# Shaping a minibinder for a bacterial DUF4347 protein

How does a small helical protein grip a surface that mixes aromatic rings, acidic side chains and exposed backbone? Covering greasy groups releases water, but every buried polar group needs a new partner. That is the problem posed by this site on a bacterial DUF4347 domain-containing protein.

Target sequence: MNTLIIHPEDPSTSFLNIVYKDIPNKTLVTGGISKQEVMELIKEHDRIMMMGHGSPVGLFGIGKFTDTTSIFGNYASYVIDKTMVPLLREKEHSVFIWCNADQFVQEHQLKGFYSGMFISEVGEAIYCGLPGTHQDIVDESNFGFVNILSGYINEDTETIYKNVKEEYGVIAEENPVALYNHKRLYKNI

Starting binder, 65 residues: PKPFTEEDQKKYDKYMELLRNADLDDEEGRYLAQYLAIKLLRILAEYGNWDEAQKLLEAFRKAMQ

Here is the predicted structure of the unmutated complex.
């Protein structure tokens, strides 16, 4: 199984690289190509992993892709959106980790492991109703999540979901950020 | 609260400008504004400006209504 990883380069989401560092047959894309080139790569890979910042519409390119003029002038520009849906529907074991990816996945009936709103930085914790959350609590949740997920990432979606929900759920018992995120992890088989 | 570094002040000012210009009548403009608000909240919290972070969040939520 070959895996395409679309993970726009950004320090606030760089911890997510732990999830895919040990995947043996992968192509990593963090930017430097066009959206059309991303579509061609999607055609060539069995599994698509998509992670970063986004919205219900898709995954933000955050100015890292060549059809943008600057990082801030183009960060409303999506590297993954509805134009990829016909291609993404053909994939069985995709991964969608961005804020409100659930709305994108559910609207388009895509298959895989995916998140809803996901707190990975202090600003998100404040936004989601957890004010006064310190960085170390967020870091514990982040690294707990990616260390657990990385252990199952080469399994099928059902196995990923079951084991991540169980093991991350242990962290969620004592970490309010992990509790928030744990309730917002989903599968579609 | 502590003063911003020069680099973080530039980042904060740029995010504030982009947020001020976001089209809140457009659904995608509202998603952009949310992204920017979250980045601003992180910067304020990082510098100990928790009261200002709460005020920004309240003002943002009113603007989004």
């Amino acid at each position: 199984m070959n895996t395409l990883i679309i993970h726009p380069e950004d320090p606030s989401t760089s911890f997510l690289n732990i999830v895919y560092k040990d995947i043996p047959n992968k192509t990593l894309v963090t930017g430097g190509i066009s959206k059309q080139e991303v579509m061609e790569l999607i055609k060539e890979h069995d599994r698509i992993m998509m992670m970063g910042h986004g919205s219900p519409v898709g995954l933000f390119g955050i100015g890292k892709f060549t059809d943008t003029t600057s990082i801030f002038g183009n960060y409303a520009s999506y590297v993954i959106d509805k134009t990829m849906v016909p291609l993404l529907r053909e994939k069985e074991h995709s991964v969608f980790i961005w804020c409100n990816a659930d709305q994108f996945v559910q609207e388009h009936q895509l298959k895989g492991f995916y998140s809803g709103m996901f707190i990975s930085e202090v600003g998100e914790a404040i936004y989601c109703g957890l004010p006064g959350t310190h960085q170390d609590i967020v870091d514990e949740s982040n690294f707990g999540f990616v260390n657990i997920l990385s252990g199952y990432i080469n399994e099928d979606t059902e196995t990923i979901y079951k084991n991540v929900k169980e093991e991350y759920g242990v962290i969620a018992e004592e970490n309010p950020v992990a509790l928030y995120n744990h309730k917002r992890l989903y599968k579609n088989i | 609260p502590k003063p911003f570094t020069e680099e973080d002040q530039k980042k904060y000012d740029k995010y504030m400008e982009l947020l001020r210009n976001a089209d809140l009548d457009d659904e995608e403009g509202r998603y952009l504004a949310q992204y920017l608000a979250i980045k601003l909240l992180r910067i304020l919290a990082e510098y100990g400006n928790w009261d200002e972070a709460q005020k920004l969040l309240e003002a943002f939520r009113k603007a989004m209504q």

All structures and binding effects here are computed, and none has been tested experimentally. Each round alters the template, meaning the best design so far. Residues belong to the binder unless marked as the target's.

## Round 1

Problem: What does A37->N do in helix 2?

Solution: Predicted affinity falls, so the starting design remains the template. Neither alanine nor the larger, polar asparagine touches the target steadily, which leaves the loss unexplained by contacts.

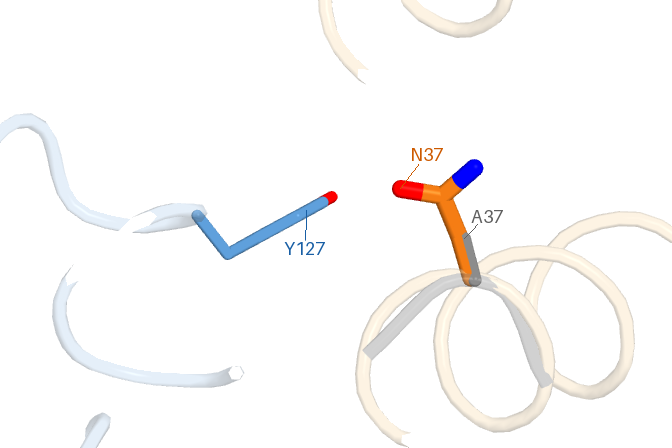
A37->N near target Y127, with the old side chain gray, the new one orange and target residues blue. Here and below, any dashes link polar atoms that lie close in one sampled model; the description keeps to bonds found in a majority of the models.

## Round 2

Problem: How does the binder respond to Y35->W in helix 2 with A53->L in helix 3?

Solution: It is far less likely to bind, by the model, and both are discarded. Y35 rests against target H53 and F60, while A53 grazes target I126. The variant cannot be placed reliably. Either larger side chain might crowd the interface.

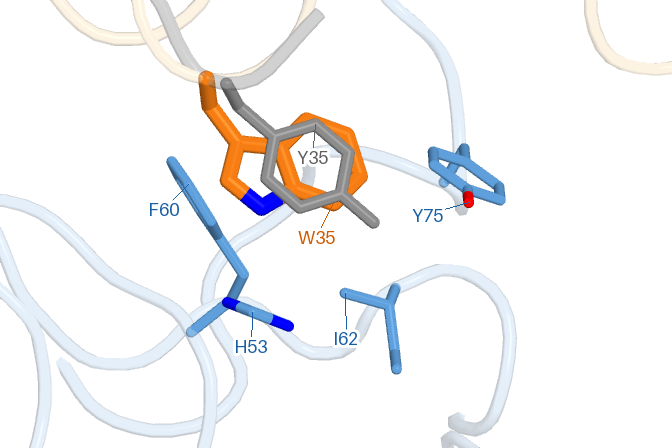
Y35->W beside target H53, F60, I62 and Y75.

## Round 3

Problem: What follows from I38->Y in helix 2 and F60->M in helix 3?

Solution: Predicted affinity rises, and both enter the template. Position 38 keeps target E124 and Y127 but trades target E121 and G123 for M117, suggesting a useful longer reach. Methionine, like phenylalanine, meets target Y127, and A37 now joins it. K14 and Y15 leave target F72, and R42 stops resting against target E121. Neither substitution can take sole credit here.

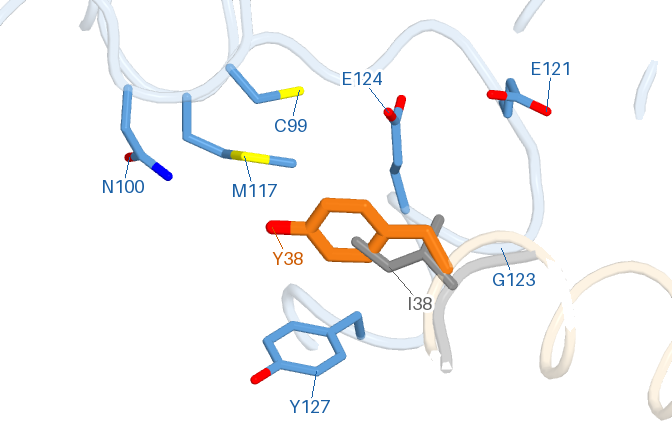
I38->Y among target M117, E121, G123, E124 and Y127.

## Round 4

Problem: What happens when Y31->G removes a ring from helix 2?

Solution: The substitution is predicted to boost binding and is carried forward. Tyrosine covers target S55, P56 and V57, whereas glycine only skims the surface. However, E27 gains target V57 and Y38 gains target C99, although Q34 loses its hold on target Y127. Removing bulk may let the helix settle differently.

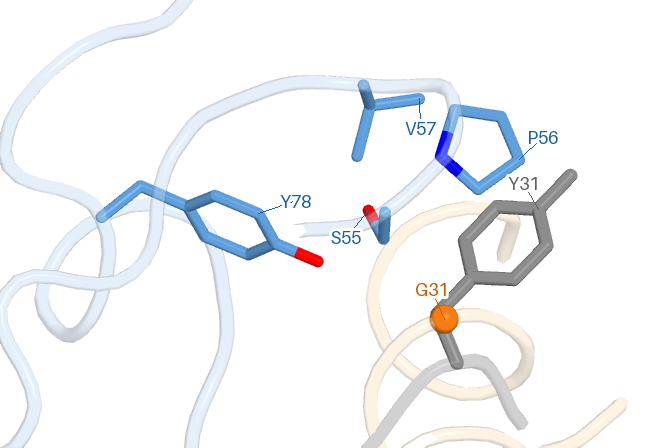
Y31->G next to target S55, P56, V57 and Y78.

## Round 5

Problem: Does L18->F in helix 1 matter?

Solution: Predicted affinity hardly moves, and leucine stays. Phenylalanine reaches target F72, while leucine has no steady partner in this template. An added contact need not bring a net benefit.

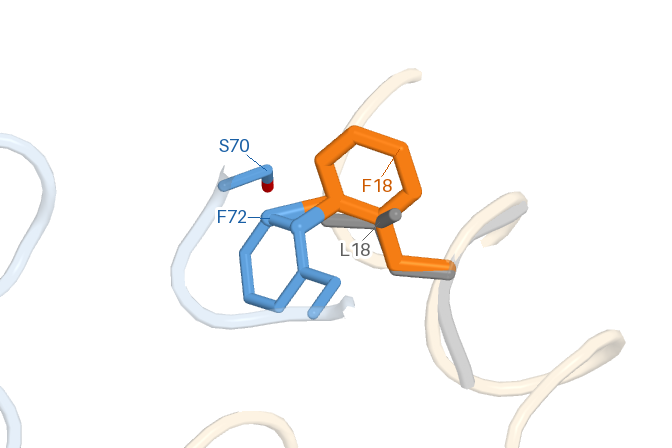
L18->F near target S70 and F72.

## Round 6

Problem: How do A37->H and L41->F fare together in helix 2?

Solution: They are predicted to be very harmful, so the template stands. A37 lies against target Y127, and L41 against target G123, I126 and Y127. The variant has no dependable bound arrangement. There may be too little room for rings, though either substitution could be responsible.

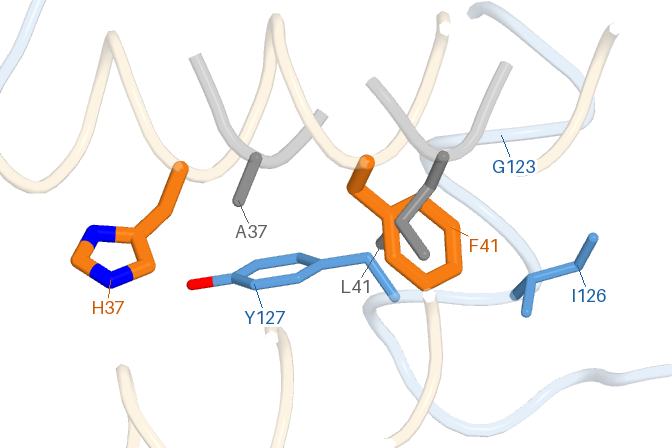
A37->H and L41->F facing target G123, I126 and Y127.

## Round 7

Problem: Q34->E and R42->Q make helix 2 more negative. With what result?

Solution: The design is more likely to bind, by the model, and becomes the template. Q34 and R42 only brush the target. E34 lies against target Y127 and hydrogen-bonds to it, while Q42 touches target V122 and hydrogen-bonds to the backbone of target V122 and G123. Y15 also regains target F72. The new bonds plausibly help, but their contributions cannot be separated.

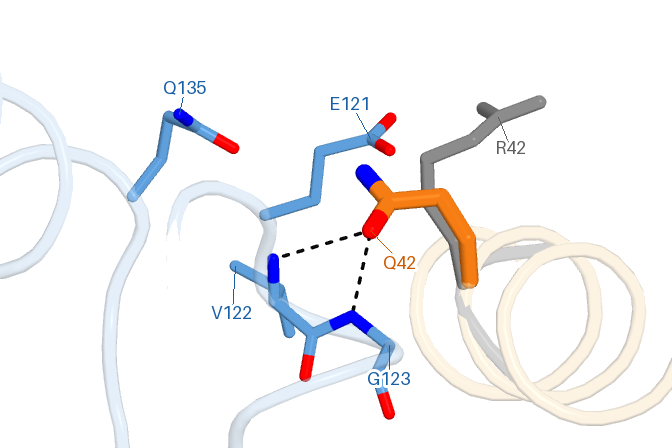
R42->Q beside target E121, V122, G123 and Q135.

## Round 8

Problem: What if Y38->I restores the original residue in helix 2?

Solution: Predicted affinity falls, and tyrosine stays. Isoleucine retains target E124 and Y127 and adds G123, but misses target C99 and M117. A37, L41 and L57 also lose contacts, although E34 gains a hydrogen bond to target N100. This isolated reversal supports a role for tyrosine in round 3.

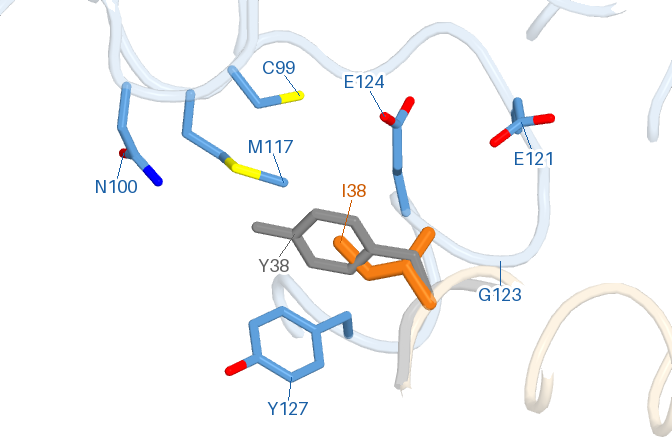
Y38->I among target C99, M117, G123, E124 and Y127.

## Round 9

Problem: And if Y38->I comes with neighboring K39->Q?

Solution: Predicted affinity falls sharply, and neither is kept. Isoleucine again misses target C99 and M117, while lysine's salt bridge to target E121 becomes a neutral hydrogen bond. The drop exceeds that of round 8, suggesting that the charge matters, although contacts at Y15 and M60 change too.

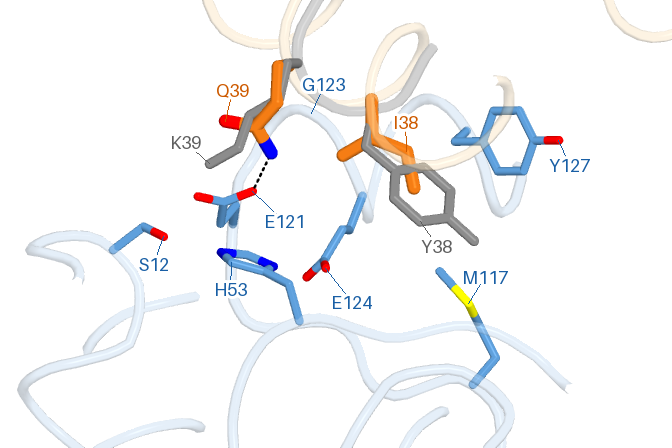
Y38->I and K39->Q near target H53, M117, E121, E124 and Y127.

## Round 10

Problem: How does Y38->E suit the same position in helix 2?

Solution: It is predicted to diminish binding greatly and is dropped. Glutamate still meets target E124 and Y127 but gives up target C99 and M117. It also sets a negative charge beside that of target E124, probably adding repulsion to the lost packing.

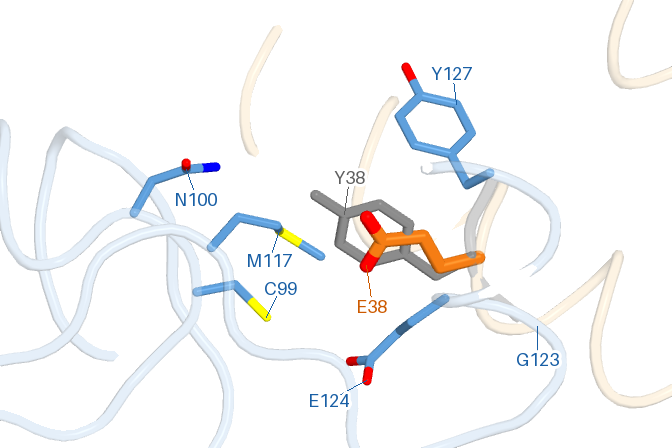
Y38->E among target C99, M117, E124 and Y127.

## Round 11

Problem: What does pairing Y35->F with Y38->I do in helix 2?

Solution: Binding is less likely, by the model, so both tyrosines stay. Lacking the hydroxyl, F35 keeps target H53 and F60 and exchanges target I71 for Y75. I38 loses the same partners as before, which could account for the result without any harm from F35.

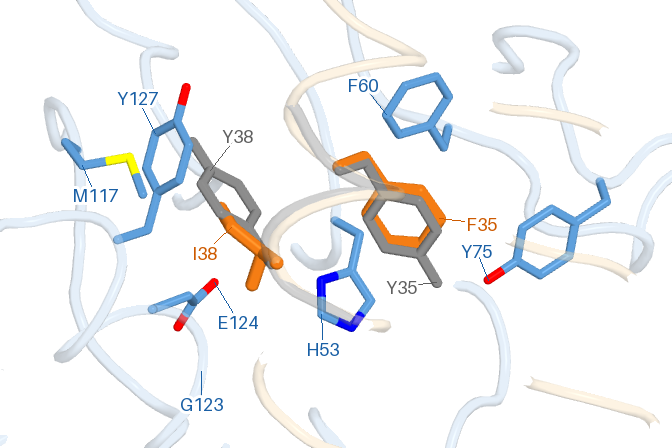
Y35->F and Y38->I facing target H53, F60, Y75, M117 and Y127.

## Round 12

Problem: What comes of Y35->R in helix 2 with M60->D in helix 3?

Solution: Predicted affinity falls steeply, and the template is unchanged. Y35 sits against target H53, F60 and I71, and M60 against target Y127, but the variant finds no reliable placement. Charges probably suit these largely nonpolar contacts poorly, though the two effects are inseparable.

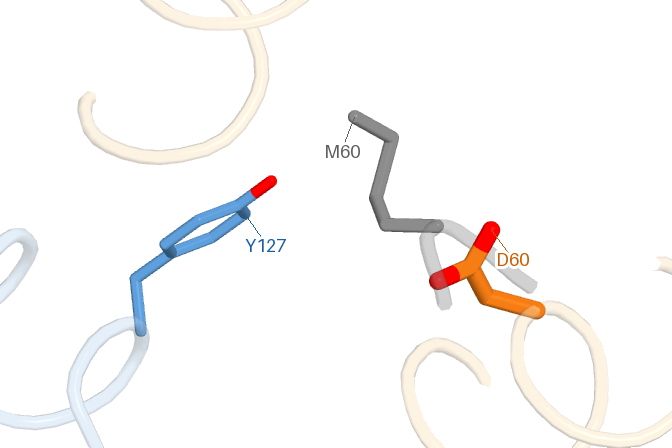
M60->D near target Y127, with the variant overlaid on the template's pose.

## Round 13

Problem: How does K2->R in the opening loop combine with L18->F in helix 1?

Solution: The pair is predicted to be harmful and is set aside. Neither residue at position 2 holds the target steadily, and both residues at 18 touch target F72. The contacts offer no explanation.

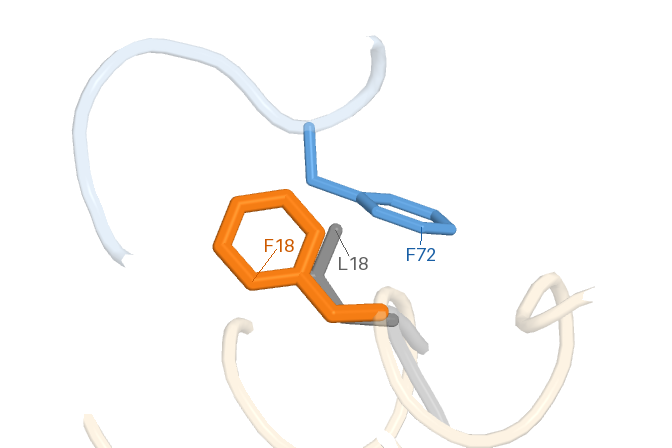
L18->F beside target F72.

## Round 14

Problem: What is the effect of E28->Y in helix 2 with W50->Y in helix 3?

Solution: Together they are predicted to be harmless, without displacing the template. Y28 preserves the backbone hydrogen bond and packing with target Y78, adds target V57, N74 and Y75, and removes a like charge near target D81. Y50 loses tryptophan's contact with target I126. A gain and a loss may cancel.

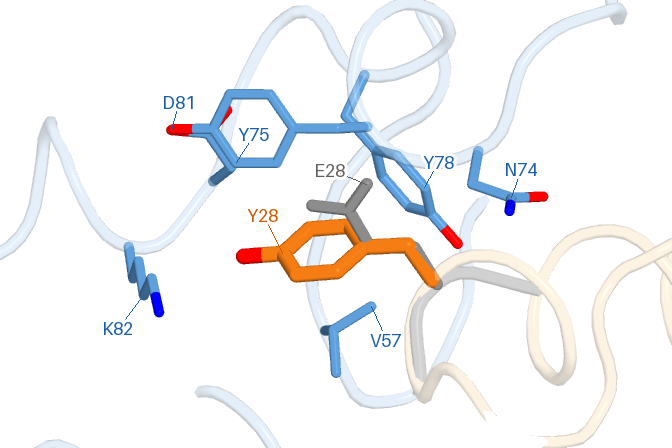
E28->Y among target V57, N74, Y75, Y78 and D81.

## Round 15

Problem: L32->I moves a side-chain branch in helix 2. What changes?

Solution: Predicted affinity stays about level, and leucine remains. Isoleucine nestles against target F60, I71 and F72, a region that leucine only grazes, yet the closer fit brings no evident advantage.

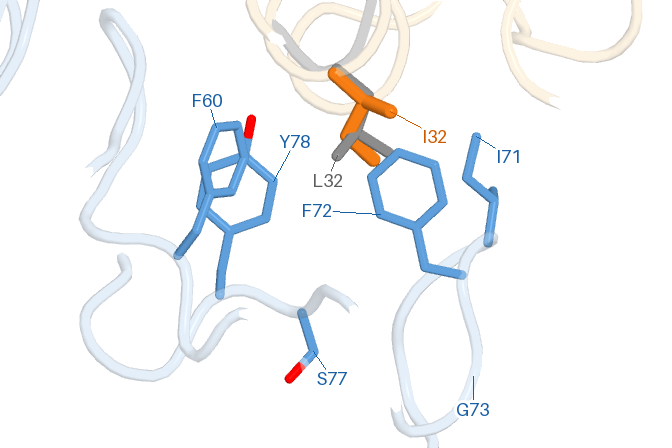
L32->I near target F60, I71, F72 and Y78.

## Round 16

Problem: What does L18->F in helix 1 do alone on the present template?

Solution: It is again predicted to be harmless, and is not adopted. Either hydrophobic side chain meets target F72. This points to K2->R, or the combination, as the source of the loss in round 13.

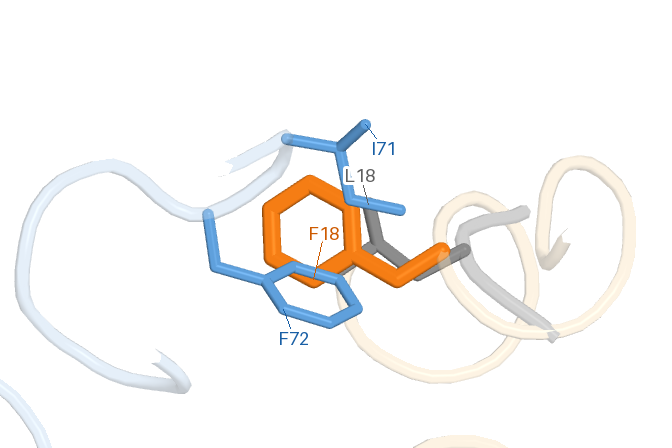
L18->F next to target I71 and F72.

## Round 17

Problem: How does helix 2 take A37->D?

Solution: The design is much less likely to bind, by the model, so alanine stays. Aspartate still touches target Y127, but E34 no longer rests against that ring. Confining a charge there, close to the negative E34, is probably costly.

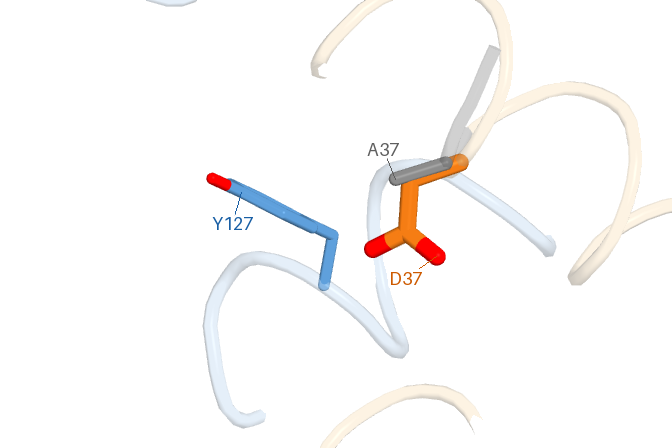
A37->D beside target Y127.

## Round 18

Problem: What results from G31->M and Y38->W in helix 2?

Solution: They are predicted to diminish binding strongly, and neither is retained. Methionine covers target S55, P56 and V57, as the original tyrosine does, and tryptophan keeps the partners of Y38. Meanwhile E27 loses target V57 and L57 loses target I126. Bulk at either position may shift the binder, perhaps undoing round 4.

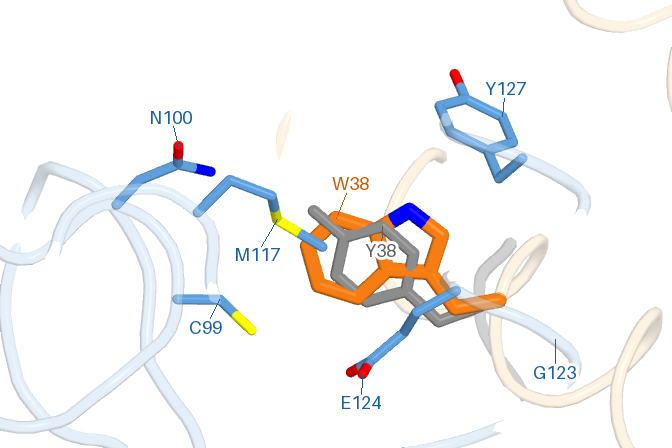
Y38->W among target C99, M117, E124 and Y127.

## What the predictions favor

The best design is the template from round 7, carrying Y31->G, Q34->E, I38->Y, R42->Q and F60->M. Its predicted affinity is far above that of the start, and its interface is modeled with confidence.

Final sequence: PKPFTEEDQKKYDKYMELLRNADLDDEEGRGLAEYLAYKLLQILAEYGNWDEAQKLLEAMRKAMQ

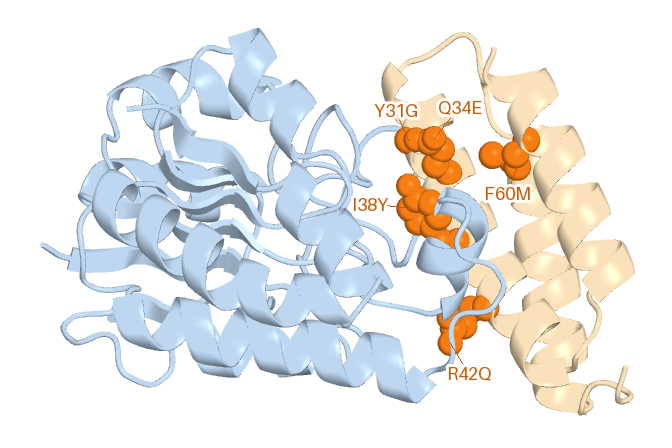
The whole complex, with the target pale blue, the binder pale orange and side chains that differ from the start as orange spheres.

The predictions favor an interface carried by helix 2. Tyrosine at 38 reaches target C99 and M117, an aromatic ring at 35 meets target H53 and F60, and a positive charge at 39 pairs with target E121. E34 and Q42, favored as a pair, supply hydrogen bonds. Nonpolar A37, L41, W50, L57 and M60 cover the patch formed by target I126 and Y127, while positions 18 and 32 tolerate the hydrophobic alternatives tried.

The predictions also favor leaving room, with glycine at 31 and alanine at 37. They argue against larger polar residues at 37, isoleucine or an acid at 38, and loss of the charge at 39. Extra bulk at 35, 38, 41 or 53 and charges at 35 or 60 also look risky, though that evidence comes only from paired substitutions.